Minibinder edits against a bacterial HTH cro/C1-type domain-containing protein

The starting design is a 94-residue minibinder that lays three strands and their neighbouring loops against the helices and loops of a bacterial HTH cro/C1-type domain-containing protein. All complexes here are computer models, and every outcome is predicted from them rather than measured.

Target sequence: MLIVKGDIPIPLKRALRKLGQDIRDARRRRRMPVALVAERASMSRVTLGKIEKGDPGVSLGNYAMTLFVLGLSDRLADLADVRADAIGLELDGERLPERIRQSSPKPKRKEKPDG

Starting design: DRRDRRIVEAEVAPSSSDPDVFYATVYDDDDDADVFVIDPLPPGVDENNLDALRAFVREQLAADPDADLSPEQFDRAVELATEAFAAELAARRR

The site is rich in arginine and lysine, which the binder meets with acidic side chains. Its E9 and E11 pair with target R45, D32 with R27 and R28, D34 with R24, and D64 with K53. Binder Y23 and V35 rest against target K53, while the binder's S15 to S17 loop hydrogen-bonds to target D55. Each design below is made from the working design, the best so far, and compared with it. All edits are to the binder.

1. A13V+Y23W lowers predicted affinity sharply. In the starting design, Y23 on strand 2 lies across target K50, K53 and D55, and A13 on strand 1 just reaches V46 and K50. Both replacements are bulkier and may crowd this patch, but the model finds no reliable placement for the binder. The starting design stays.

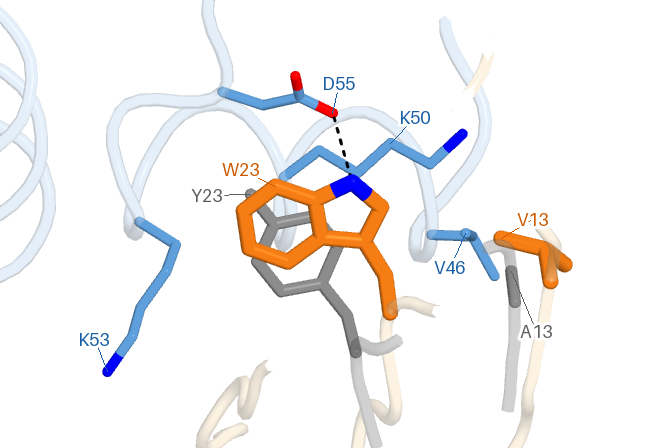
A13V and Y23W near target V46, K50, K53 and D55, with old side chains in gray, new ones in orange and target residues in blue. Here and below, any dashes link polar atoms that lie close in one sampled model; the discussion ignores those that don't recur across predictions.

2. With E9M+D30E, predicted affinity falls. Methionine cannot make the salt bridge that E9 on strand 1 forms with target R45, whereas loop residue D30 only grazes P33 and its replacement is still acidic. The lost charge is the likelier cause, although the new binding mode is uncertain. Neither edit is kept.

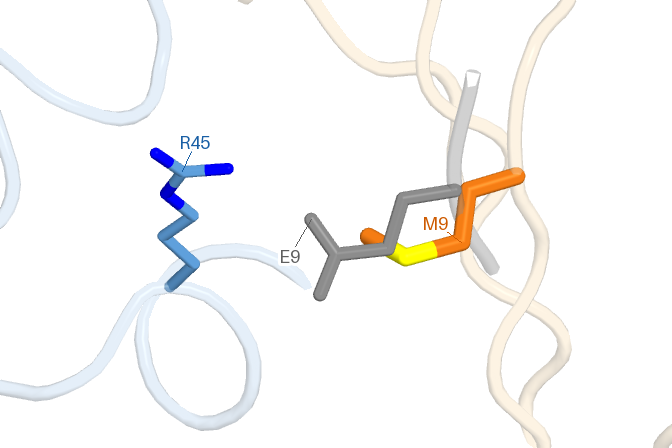
E9M beside target R45.

3. Predicted affinity rises with S17A+D34N. Loop residue A17 still lies against target P56 and hydrogen-bonds to D55 through its backbone, so the serine hydroxyl appears dispensable. On strand 3, N34 replaces a salt bridge to target R24 with a hydrogen bond. Binder D31 gains bonds to target A35 and R45, and Y27 meets V34 as A33 leaves it. This reseating may explain the gain, and the pair enters the working design.

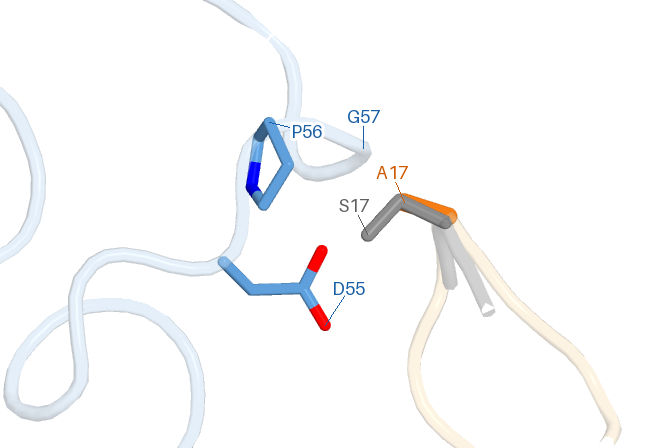
S17A with target D55, P56 and G57.

4. E11A+D64Y brings a large fall in predicted affinity. E11 on strand 1 pairs with target R45 and touches V46, while loop residue D64 pairs with K53. Removing both charges plausibly costs too much on such a basic surface, and the binder has no dependable modelled position. Both edits are dropped.

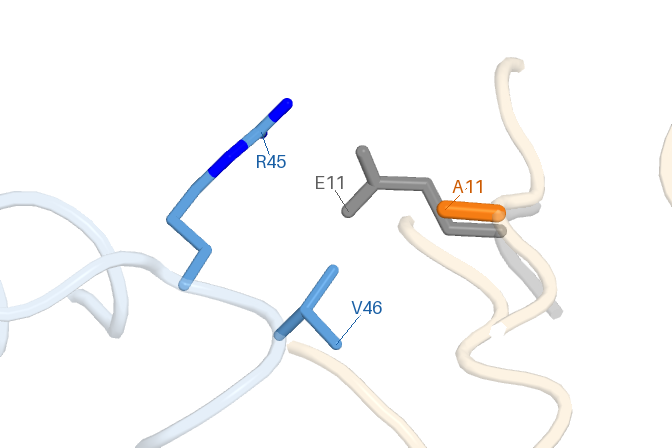
E11A next to target R45 and V46.

5. For D31S+F36M, both on strand 3, predicted affinity falls steeply. S31 preserves the backbone-to-backbone hydrogen bond with target V34 but loses the aspartate's contacts with P33, A35 and R45. Residue 36 is marginal to target K53 either way, so the loss at 31 looks more important. A new salt bridge from binder D66 to K53 does not compensate, and the working design stands.

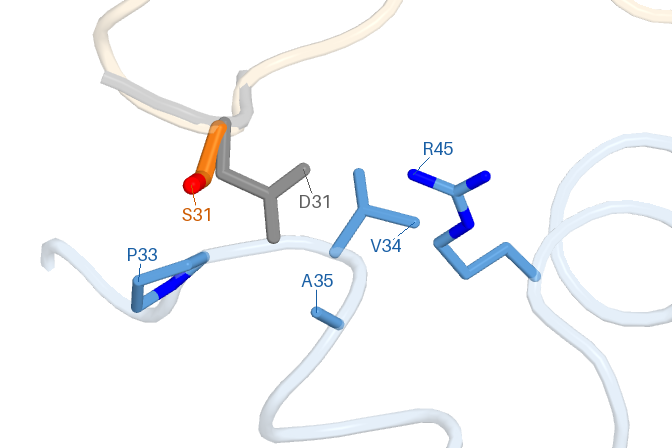
D31S among target P33, V34, A35 and R45.

6. A17G+N34D sends predicted affinity far down. Glycine removes the methyl group beside target P56 and makes the loop more flexible, and the complex cannot be modelled with confidence. D34 already paired with target R24 in the starting design, so suspicion falls more on glycine. Neither edit is retained.

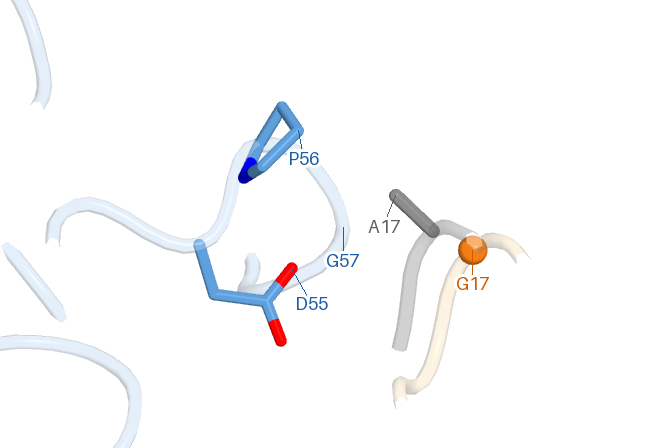
A17G beside target D55, P56 and G57.

7. Predicted affinity drops heavily with N34G+D64G. The side chains that bond to target R24 and K53 both disappear, and glycine may also weaken strand 3. With no trustworthy placement, these effects cannot be separated. The pair is discarded.

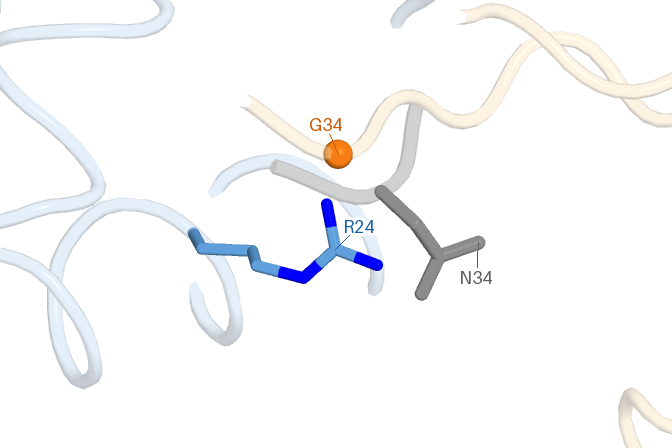
N34G facing target R24.

8. R2I+A17G produces a large fall in predicted affinity. Isoleucine removes a positive charge from the binder's N-terminal loop near target R28, which should ease repulsion, yet the binding mode is unresolved. A17G is shared with design 6, which strengthens the inference that this loop needs a side chain against target P56. The working design is unchanged.

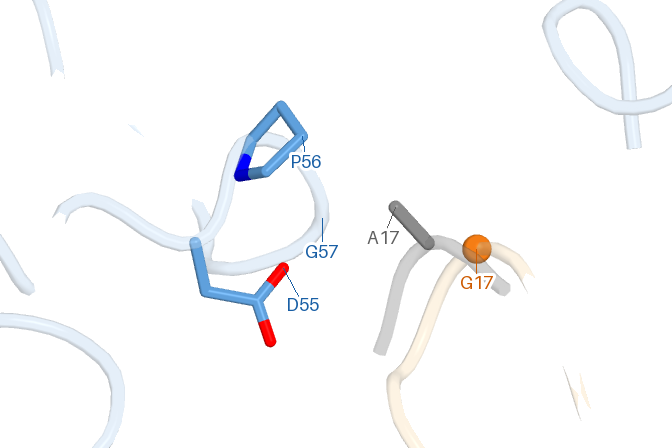
A17G and the target's D55, P56 and G57.

9. D29E+V37I raises predicted affinity. Loop residue 29 has no lasting target contact in either form, and I37 on strand 3 leans on target K53 as valine does. Elsewhere, binder R2 settles against target R28 and hydrogen-bonds to its backbone, and D66 gains a salt bridge to R17. The edited residues' own contacts do not explain the gain. Both edits carry forward.

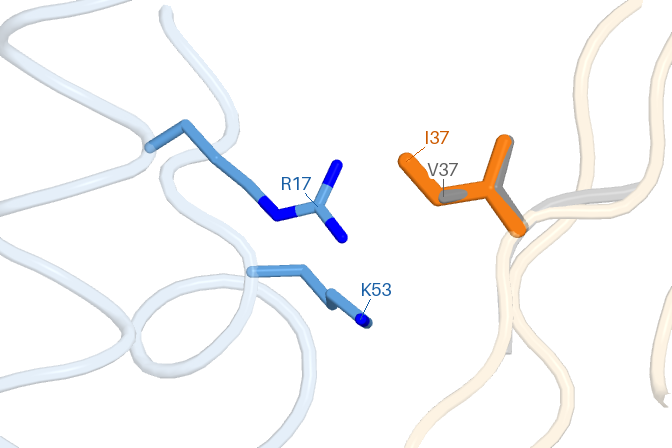
V37I near target R17 and K53.

10. With S16R+I37D, predicted affinity falls. Loop residue R16 reaches target T47 and V58, but puts a positive charge beside K50, where serine makes a hydrogen bond. D37 gives up the contact with target K53 for a salt bridge to R17. Repulsion and lost nonpolar contact may outweigh the additions, and the pair is rejected.

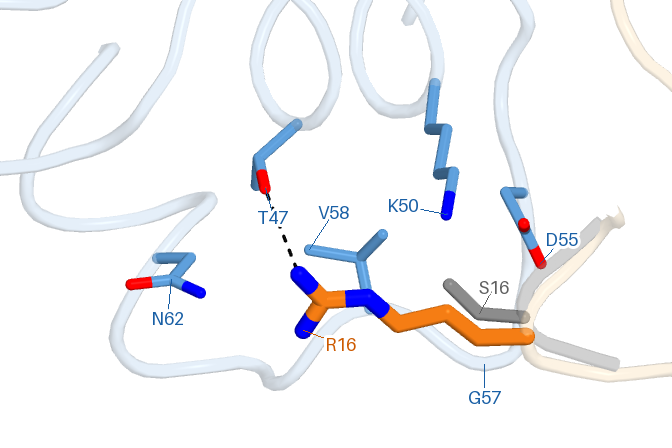
S16R with target T47, K50, D55, G57 and V58.

11. Predicted affinity is much lower for R2W+S15M. W2 only skims target R28 and loses the hydrogen bond to its backbone. M15 cannot replace serine's hydrogen bond to target D55, and neighbouring S16 also lets go of K50, D55 and G57. Release of this loop probably matters more than a new salt bridge from binder D68 to target R24. Neither edit stays.

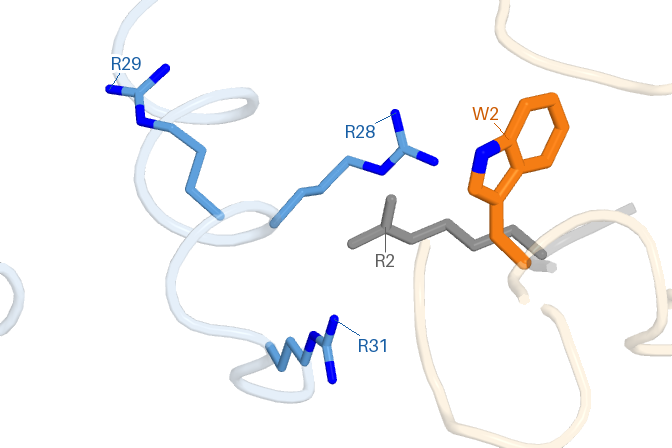
R2W near target R28, R29 and R31.

12. T25Y+V35I cuts predicted affinity severely. T25 on strand 2 just reaches target G49, while V35 on strand 3 sits against G49 and K53 and bonds to K53 through its backbone. Enlarging both may overfill the space over the target helix, though the model is too uncertain to show a clash. The working design remains.

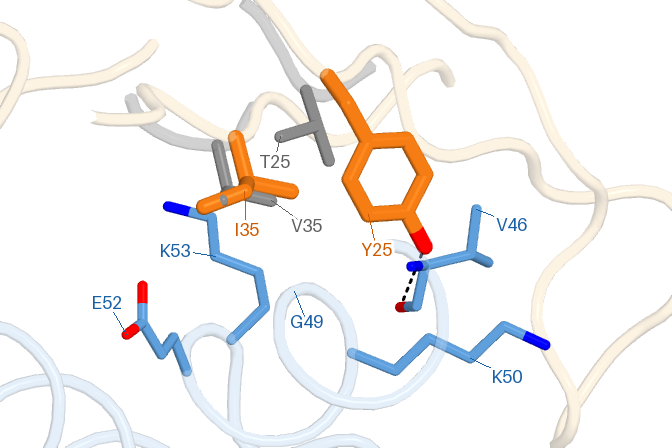
T25Y and V35I around target V46, G49, K50 and K53.

13. Predicted affinity rises with S16D+T25L. D16 turns the hydrogen bond to target K50 into a salt bridge while keeping its contacts with D55 and G57. L25 adds nonpolar contact with target V46 and G49, although binder Y27 loses touch with V34. Both substitutions suit their surroundings and either could contribute. They join the working design.

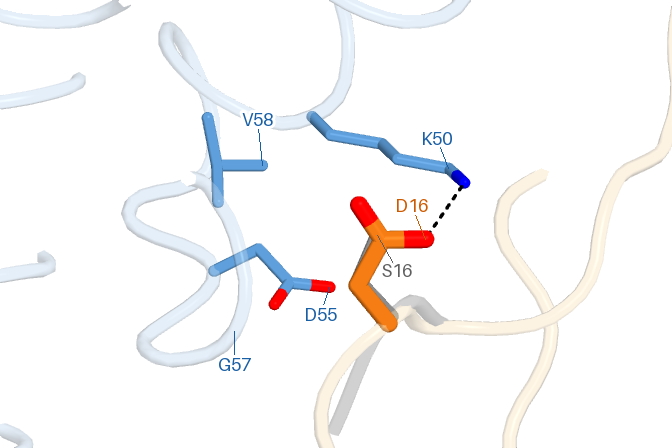
S16D beside target K50, D55, G57 and V58.

14. A17W+L25P lifts predicted affinity. Alanine touches only target P56, whereas the broad tryptophan ring also covers I8 and G57, and W17 hydrogen-bonds to the backbone of G6. P25 keeps contact with target V46 but not G49, and binder A13 now meets V46 too. Links from binder Y23 to D55 and from D68 to R28 are lost. The larger footprint at 17 is a plausible source of the gain, and both edits are adopted.

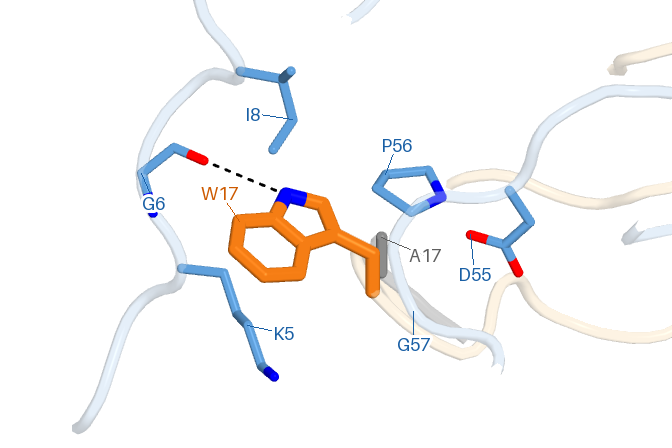
A17W with target G6, I8, P56 and G57.

15. With D16G+P25E, predicted affinity falls a long way. Glycine removes the salt bridge to target K50 and may loosen the loop, while glutamate puts a charge at the position facing nonpolar V46. Either could be harmful, and no clear binding mode emerges. Both are set aside.

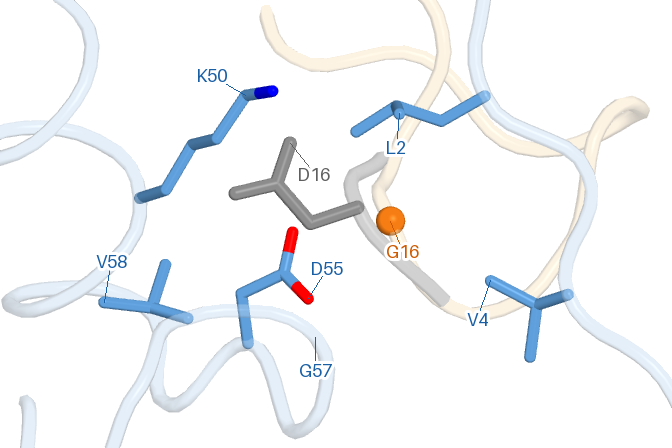
D16G near target K50, D55, G57 and V58.

16. D16K+D31N lowers predicted affinity greatly. K16 holds no stable target contact, plausibly because K50 repels it, and binder W17 slips off target G57. N31 keeps the backbone pairing with target V34 but offers R45 a hydrogen bond in place of a salt bridge. Contacts gained by binder Y23, A33 and D68 do not make up the difference, so the working design stands.

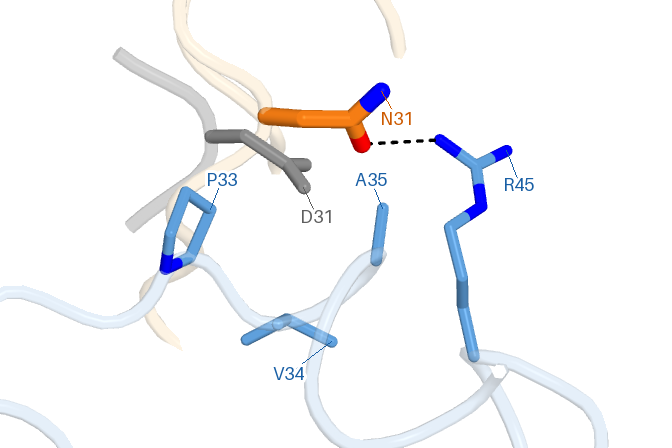
D31N among target P33, V34, A35 and R45.

17. Predicted affinity falls for D16P+D31S. P16 nestles against target K50, D55, G57 and V58, but lacks both the charge for K50 and the backbone NH to donate a hydrogen bond. S31 bonds to the backbone of target V34 and A35 yet loses R45. As in design 16, neither position is acidic any longer, which may explain the loss. Neither edit is kept.

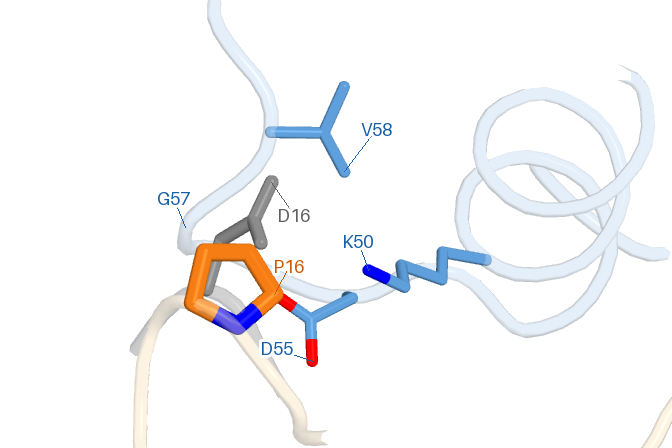
D16P with target K50, D55, G57 and V58.

18. W17Q+D66E reduces predicted affinity. Q17 only brushes the target patch that tryptophan covers and loses the bond to G6. Loop residue E66 keeps the hydrogen bond to target Q21 but loses the salt bridge to R17, and binder A13 parts from V46. Either edit could account for the decline, and both are dropped.

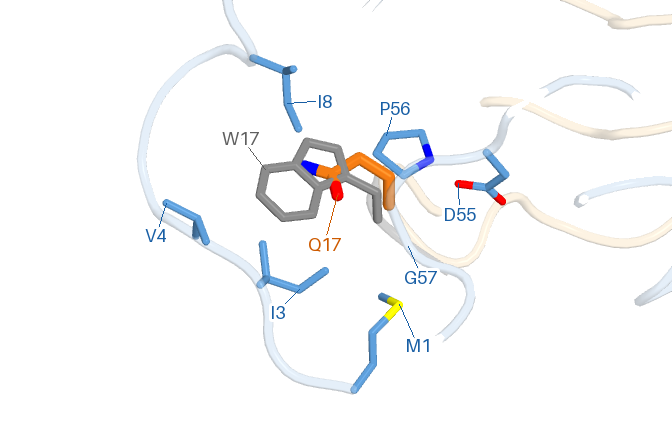
W17Q near target I3, I8, D55, P56 and G57.

The best overall is design 14, which differs from the start by S16D+S17W+T25P+D29E+D34N+V37I. Its predicted affinity is far higher than the starting design's, and its interface is modelled with confidence.

Final design: DRRDRRIVEAEVAPSDWDPDVFYAPVYDEDDDANVFIIDPLPPGVDENNLDALRAFVREQLAADPDADLSPEQFDRAVELATEAFAAELAARRR

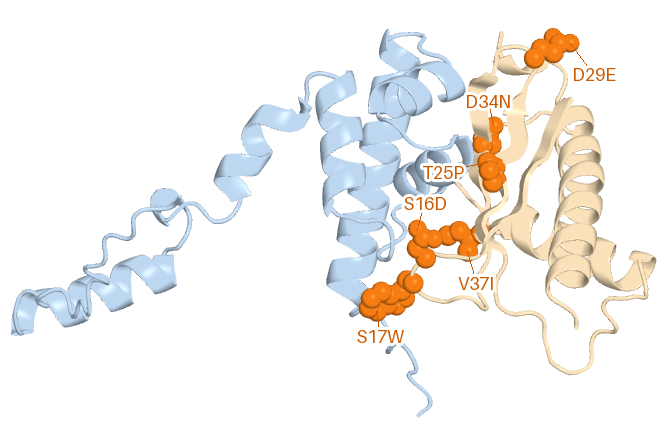
The final complex, with the target in pale blue, the binder in pale orange and side chains that differ from the start as orange spheres.

Because edits always come in pairs, the preference at any one position is an inference. The predictions favor a binder that meets this basic surface with acids: E9, E11 and D31 at target R45, D16 at K50, D32 at R27 and R28, D64 at K53 and R17, and D66 at R17. Neutral N34 suffices at target R24, and S15 supplies a hydrogen bond to D55.

They also favor a large aromatic at binder position 17 over target I8, P56 and G57, leucine or proline at 25 against V46, and keeping Y23 and V35 against K53. The changes to avoid, on these predictions, are positive charge at 16, glycine at 16 or 17, loss of the acids facing target R45, and added bulk at 13 and 23 together or at 25 and 35 together.